# Editing a minibinder against Mariniradius TonB

The target was TonB from Mariniradius.

Target sequence: MKTKLIITALLTAAMFYAFPSTAHETAKSKETVQQQVDEMPVPPGGMEGWINYFKNNLKYPEAAKKNGVEGMVMLSFIVRKDGSVSDVQVLRGIGAGCDEEAVRLLTNSEKWTPGKKENKPVDVEMKLPVQFKL

Starting minibinder sequence: DEEVEEIKELIEEGAEEVSEAIREGYSDEELFRLVRRIMRRMRRAAKSRKSRYYVRYGYMVLMTLVPLRQQ

A model of the two together, with the target as the first chain:
């Protein structure tokens, strides 16, 4: 069997997100980190508290203001089974300090309620877009 | 698992749609209506308890995008 089929599946994931169920082995990148769980992690303060945290704490970078930089920063991160946030990565950035500010906000958040699989807390990979608008 | 992946796709598509609407200057009311429309699509697709948890996550994601105004 040629590895081309596996590579195609990765490209297909970029094009066919809803392609069914075939590639749950994407966990190869992190053996202990779950990408699907029975209960998603809950941010500190719940949904409303999270929204308020961003509203109250986002600092628009001066370079971004000066140059009119706007857009969406996409982060990935892990909510650990103890509720801590780790392994924050910028999947797609807009530069001008915005990427770093998005990371700062997430890294400085309080502890989350961990996600669960089969009634046990587990490490969960998550994605979070952060909007910068002047 | 299939339902969950569908919901995750809808979340990603919805985030792009909301981000574009923000860049296009949608009012707060228009953005809220857009989020409601996206949420209805997710809720219609989410039949299992597992996928309903992902719908809640989707709501958090979309609403985090909208209320980032400072002044």
């Amino acid at each position: 069997m040629k590895t081309k089929l596996i590579i195609t599946a990765l490209l297909t994931a970029a094009m066919f997100y809803a392609f069914p169920s075939t590639a749950h082995e994407t966990a190869k990148s992190k053996e202990t980190v779950q990408q699907q769980v029975d209960e998603m992690p809950v941010p500190p303060g719940g949904m409303e508290g999270w929204i308020n945290y961003f509203k109250n704490n986002l600092k628009y970078p001066e370079a971004a203001k000066k140059n009119g930089v706007e857009g969406m920063v996409m982060l990935s991160f892990i909510v650990r089974k103890d509720g801590s946030v780790s392994d924050v990565q910028v999947l797609r950035g807009i530069g001008a300090g915005c990427d770093e500010e998005a990371v700062r906000l997430l890294t400085n958040s309080e502890k989350w309620t961990p996600g669960k699989k089969e009634n046990k807390p587990v490490d969960v990979e998550m994605k979070l877009p952060v909007q910068f608008k002047l | 698992d299939e339902e969950v992946e569908e919901i995750k796709e809808l979340i990603e598509e919805g985030a792009e749609e909301v981000s574009e609407a923000i860049r296009e200057g949608y009012s707060d009311e228009e953005l809220f209506r857009l989020v409601r429309r996206i949420m209805r699509r997710m809720r219609r697709a989410a039949k299992s308890r597992k996928s309903r948890y992902y719908v809640r996550y989707g709501y958090m994601v979309l609403m985090t995008l909208v209320p980032l105004r400072q002044q």

However plausible they seem, all structures and binding effects described here were computed, not measured.

## The faces of binder helices 1 and 3

The first variant, Y54A+Y57E, was strongly disfavored by the calculation. In the starting design, both helix 3 tyrosines lay against the target's Met40. Tyr54 also hydrogen-bonded to the target backbone at Gln35 and Val37, while Tyr57 did so at Lys127 and touched target Met126. The variant could not be placed reliably, probably because alanine and glutamate could not replace that mix of ring packing and hydrogen bonding. The starting sequence remained the working design.

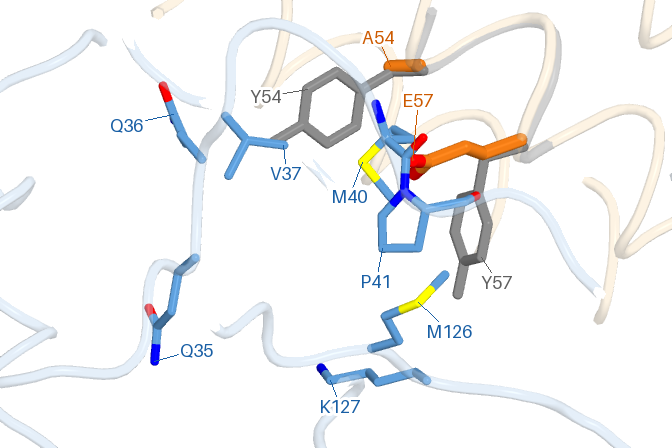
Y54A+Y57E laid onto the earlier pose, with old side chains in gray, new ones in orange and target residues, including Val37, Met40 and Lys127, in blue. Each close-up shows one of several predicted models, with close polar atoms joined by dashes; only those that persist from model to model count as bonds in the text.

With V4D+A15R, computed binding went down. On helix 1, Val4 had rested against target Gln36, and Ala15 had grazed target Met72 and Pro129. No dependable pose emerged. Putting charges in place of two small nonpolar side chains may have been costly, but neither edit was tested alone.

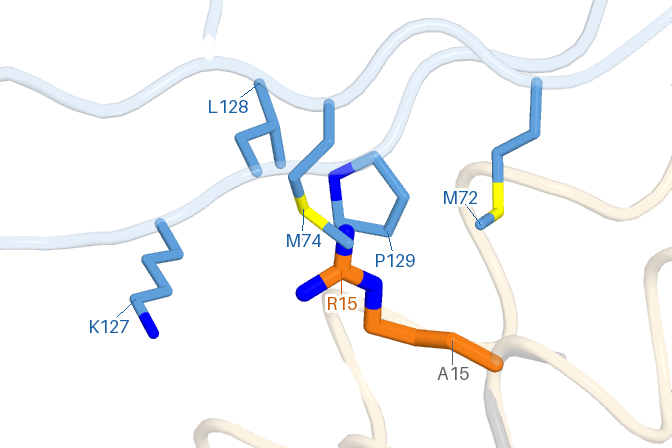
A15R superimposed on the earlier pose, near target Met72, Met74 and Pro129.

D1Q+E16F+K50W was predicted to be harmful. Binder Asp1 had only brushed target Gln36, but Glu16 on helix 1 had formed a salt bridge with target Arg92, and Lys50 on helix 3 another with target Asp38. Neutral aromatic rings cannot form those charge pairs, which may explain why this variant had no well-defined binding mode.

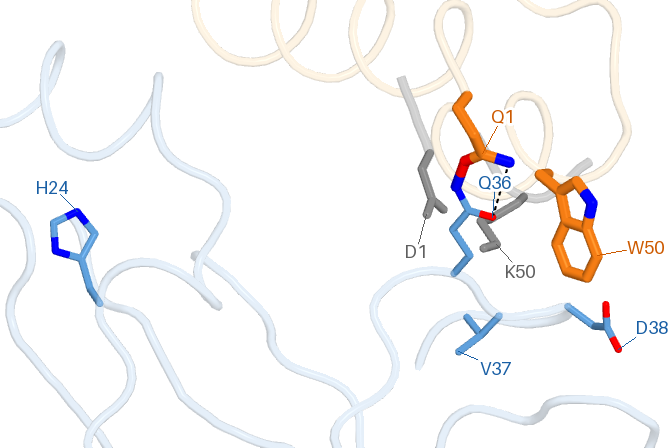
K50W and D1Q with target His24, Gln36, Val37 and Asp38.

The calculation disfavored A15V+M63L. Binder Ala15 had sat at the edge of target Met72 and Pro129, while Met63 on helix 3 had leaned on target Ile51. Both edits kept the side chains nonpolar, so shape may have mattered, but the pose was too uncertain to show how.

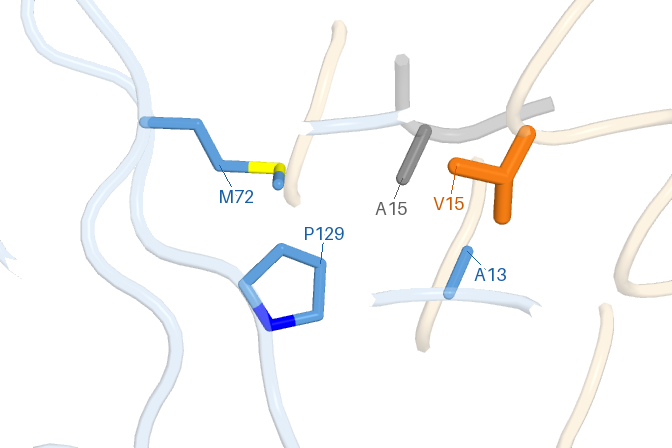
A15V with target Ala13, Met72 and Pro129.

The modelled interface deteriorated with K50E+R56M. Binder Lys50 had lain along target Val37 and paired with Asp38, whereas Arg56, also on helix 3, had scarcely reached target Met47. A glutamate facing Asp38 could have turned attraction into repulsion, although there was no trustworthy pose to confirm it.

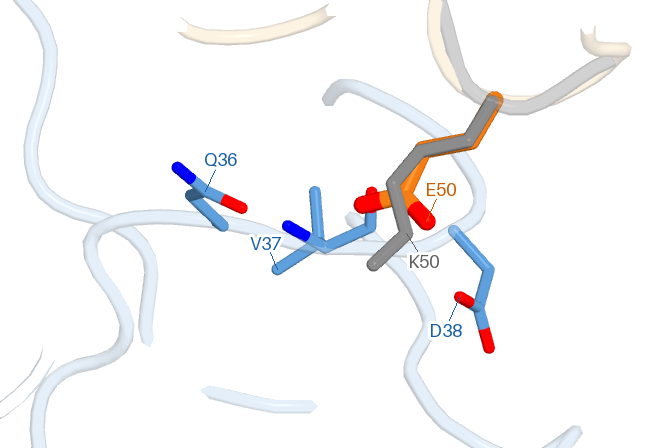
K50E laid onto the earlier pose beside target Gln36, Val37 and Asp38.

## Around the target's Trp50 and Met40

D1S+Y53A+M60F was predicted to be helpful and became the working design. On helix 3, Met60 had contacted the target's Pro43, Met47 and Trp50. Phe60 kept these and also reached Leu128, suggesting that a broad, rigid ring filled this hydrophobic patch better.

At the binder's N-terminus, Ser1 made a backbone hydrogen bond to target Gln36. Ala53 gave up the tyrosine's packing against target Glu39, and binder Thr64 lost its contact with target Phe54. Because the edits came together, the gain could not be assigned to the ring alone.

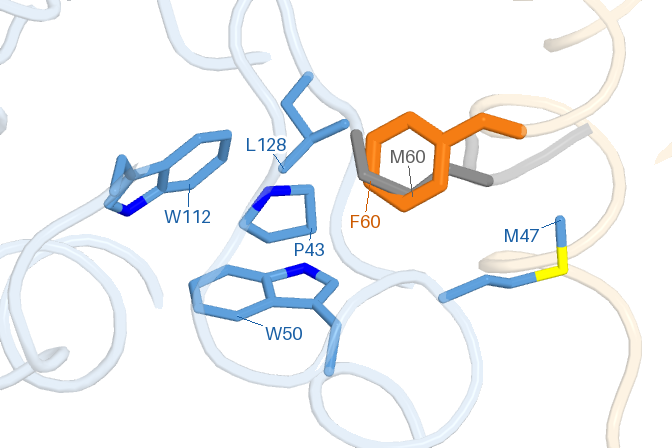
M60F among target Pro43, Met47, Trp50, Trp112 and Leu128.

With A15V+T64N, computed binding went up sharply, and both edits were carried forward. Binder Thr64 had only skimmed target Trp50, Ile51 and Pro129. Asn64 hydrogen-bonded to Trp50 and packed against Leu128; an asparagine amide reaches farther than a threonine hydroxyl and can accept a bond from a tryptophan's ring NH.

Val15 touched target Met72 and Met74 only lightly, where Ala15 had by then been packing against Met72. Elsewhere, binder Pro67 gained contact with target Lys133, Glu12 lost its salt bridge to target Lys127, and Ser19 loosened from target Met72 and Gln131. Asn64 looked the likelier contributor, but it was never isolated.

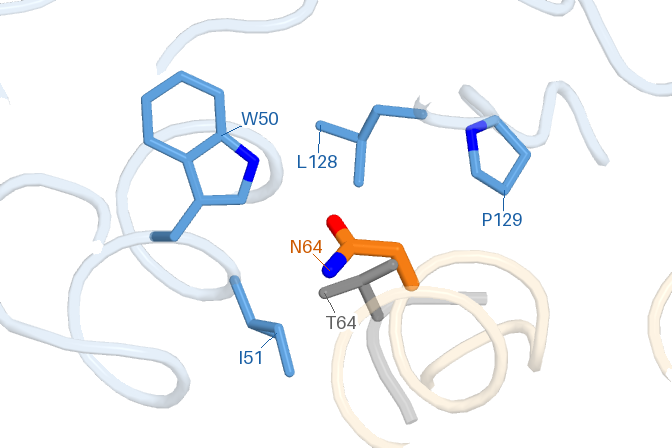
T64N beside target Trp50, Ile51, Leu128 and Pro129.

I22T+Y54F+Q71F was predicted to be very harmful. Ile22 on helix 1 had rested against target Lys133, and the binder's terminal Gln71 had no lasting contact. Phe54 kept a ring but lacked the hydroxyl with which tyrosine could bond to the backbone of target Val37. That loss was a plausible cause, though the other edits and the lack of a reliable pose left the question open.

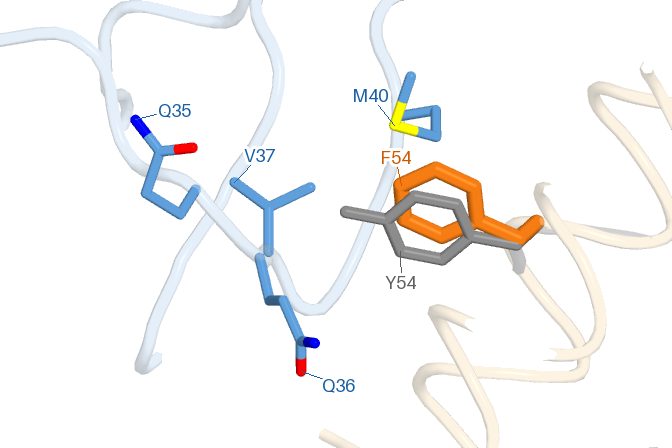
Y54F superimposed on the earlier pose, with target Gln35, Gln36, Val37 and Met40.

## The target's Arg92 and the Met126 to Pro129 strand

The modelled interface improved with S19D+R69D, which became the working design. On helix 1, Ser19 had been just within reach of target Met72. Asp19 packed against it and formed a salt bridge with target Arg92, joining binder Glu16 at that positive charge. Binder Val15 also settled against Met72, while Pro67 left target Lys133. Position 69, in the binder's tail, made no steady contact before or after, so the new salt bridge was the more direct explanation, though overall charge may have mattered too.

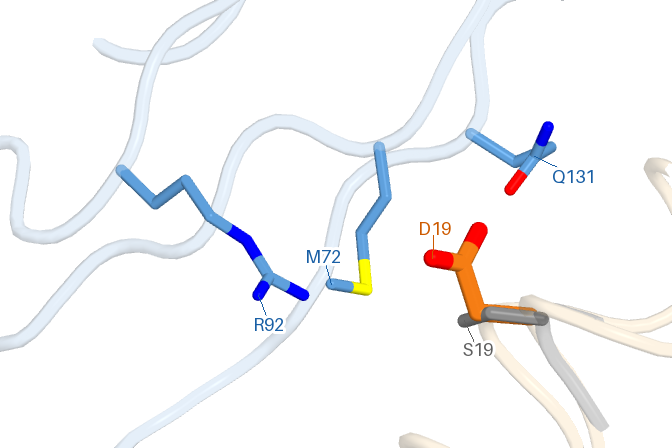
S19D with target Met72, Arg92 and Gln131.

M39L+K50Q+Y57A lowered computed binding. Binder position 39, on helix 2, stayed out of the interface, and Gln50 traded contact with target Asp38 for a hydrogen bond to the Val37 backbone. Ala57 still touched target Met40, but lost the tyrosine's packing against Met126 and its bond to the Lys127 backbone. Releasing that strand seemed the likeliest cost, and renewed contact between binder Pro67 and target Lys133 did not compensate.

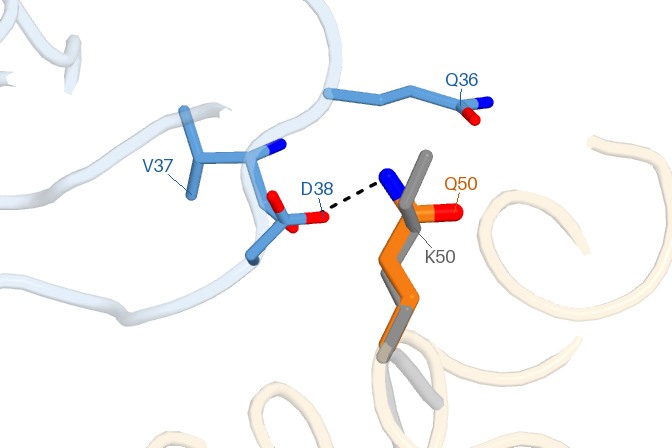
K50Q beside target Gln36, Val37 and Asp38.

K8E+V61I was disfavored by the calculation. Lys8 on helix 1 had hydrogen-bonded to the backbone of target Gln35. Glu8, unable to donate such a bond, made no lasting contact, and binder Glu5 also lost its bond to target Gln36. On helix 3, Ile61 added target Leu128 to the valine's Pro129 contact. Either the looser helix 1 or crowding by the larger side chain could have been responsible.

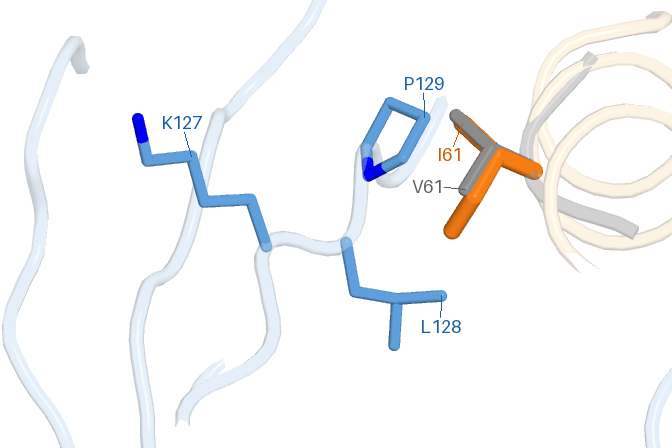
V61I against target Lys127, Leu128 and Pro129.

## The target's Met47 and the interface rim

With F60Y+M63I, the modelled interface deteriorated severely. In the working design, Phe60 had nestled among target Pro43, Met47, Trp50, Trp112, Met126 and Leu128. Tyr60 retained only Met47. Ile63 lost the methionine's contact with that same target residue, and binder Tyr59 came away from it too. The pocket probably had no room or partner for a hydroxyl, although a β-branched isoleucine may also have disturbed the helix. A restored salt bridge from binder Lys50 to target Asp38 did not offset the losses.

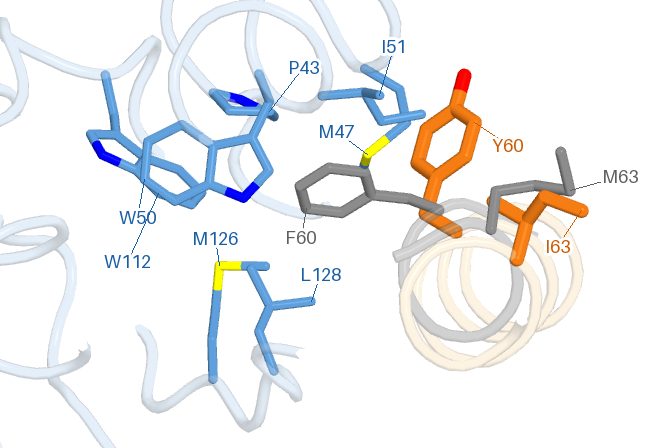
F60Y+M63I with target residues including Met47, Trp50, Ile51, Trp112 and Leu128.

K50Q+L68V was predicted to be harmless but brought no gain, so the working design stayed as it was. Gln50 again bonded to the backbone of target Val37 in place of the lysine's contact with Asp38. Position 68 in the binder's tail had no steady partner either way, while Pro67 picked up target Lys133. This tolerance of K50Q strengthened the case against Y57A in the earlier variant that contained both.

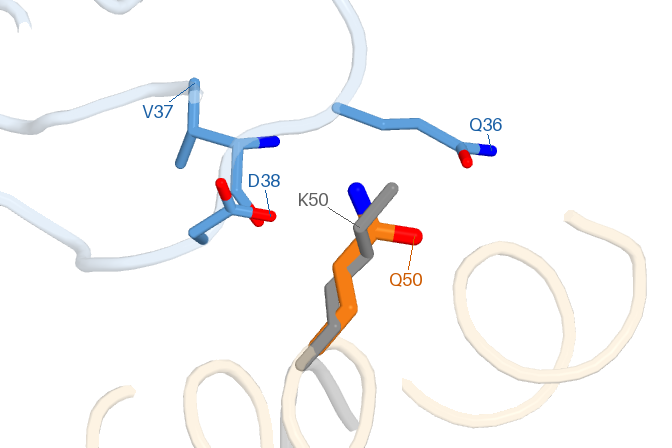
K50Q in the K50Q+L68V variant, near target Gln36, Val37 and Asp38.

K50Q+Y59R left computed binding about level and was not kept. Gln50 behaved as before, and Arg59 on helix 3 only grazed target Met47, where the tyrosine had packed. That contact therefore appeared dispensable, at least in this setting.

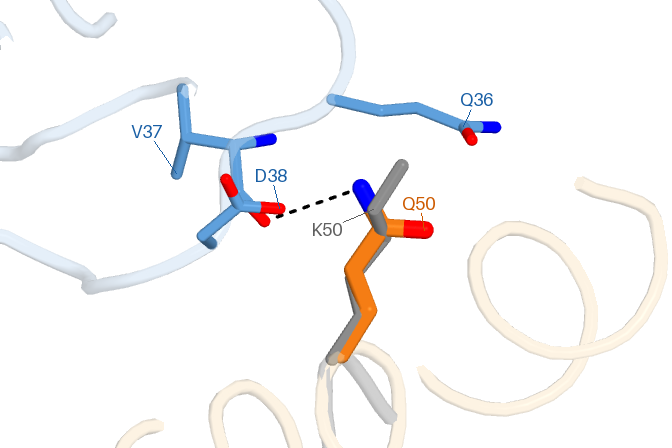
K50Q in the K50Q+Y59R variant, near target Gln36, Val37 and Asp38.

I22V+L68V was neither favored nor disfavored, and the working design was unchanged. Val22 packed against target Lys133, which Ile22 had only brushed. Val68 lightly touched target Ile51, and the backbone of binder Leu65 gained a hydrogen bond to target Gln131. These extra contacts at the rim brought no clear predicted benefit.

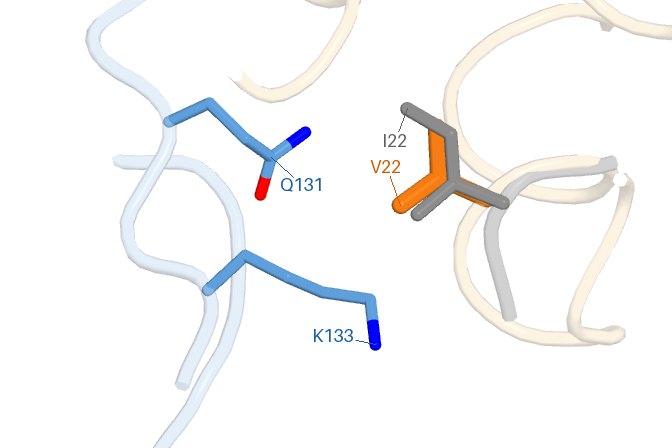
I22V beside target Gln131 and Lys133.

V4I+Y59L+V61I was predicted to be harmful. Ile4 kept the valine's contact with target Gln36, Leu59 mostly withdrew from target Met47, and Ile61 again reached target Leu128 as well as Pro129. Binder Lys50 also regained its salt bridge to target Asp38, so the contacts did not readily explain the decline. Both variants carrying V61I lost ground, which hinted that valine fitted better there.

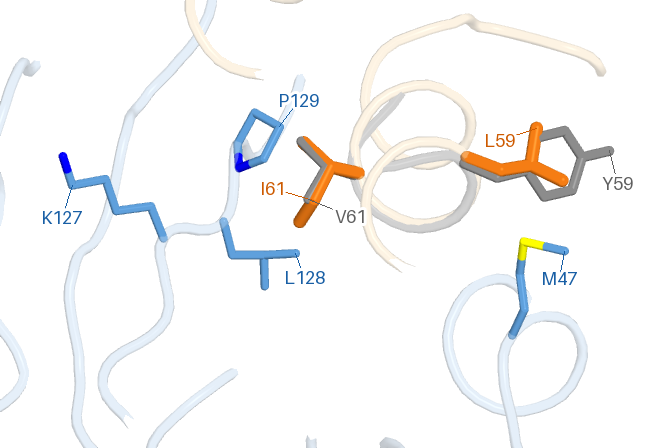
V61I and Y59L with target Met47, Lys127, Leu128 and Pro129.

## The whole interface

The best design carried D1S+A15V+S19D+Y53A+M60F+T64N+R69D. The calculation strongly favored it over the start, and its interface was modelled with confidence.

Final sequence: SEEVEEIKELIEEGVEEVDEAIREGYSDEELFRLVRRIMRRMRRAAKSRKSRAYVRYGYFVLMNLVPLDQQ

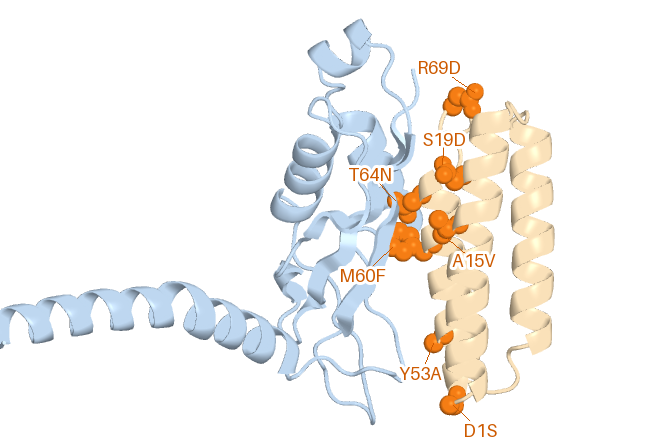
The final complex, with the target in pale blue, the binder in pale orange and side chains that differ from the start as orange spheres.

The predictions favored a binder built around aromatic residues on helix 3. Phe60 filled the target's hydrophobic pocket around Trp50 and Leu128, while Tyr54 and Tyr57 combined packing against target Met40 with hydrogen bonds to the target backbone. Binder Val61, Met63 and Leu65 supplied nonpolar contacts around them. Asn64 arrived with Val15 in a large predicted gain, although its bond to target Trp50 was not among the final model's main contacts.

On helix 1, the predictions favored acidic side chains at 16 and 19 facing target Arg92, a small nonpolar residue at 15 beside target Met72, and hydrogen-bonding Glu5 and Lys8 toward target Gln36 and Gln35. Binder positions 22, 50, 59 and 68 tolerated some substitutions.

Judging from combined edits, the changes to avoid were removing the tyrosines at 54 and 57, adding a hydroxyl at 60, enlarging Val61, replacing Met63 with a branched side chain, giving up the acid at 16, and reversing the charge at 8 or 50.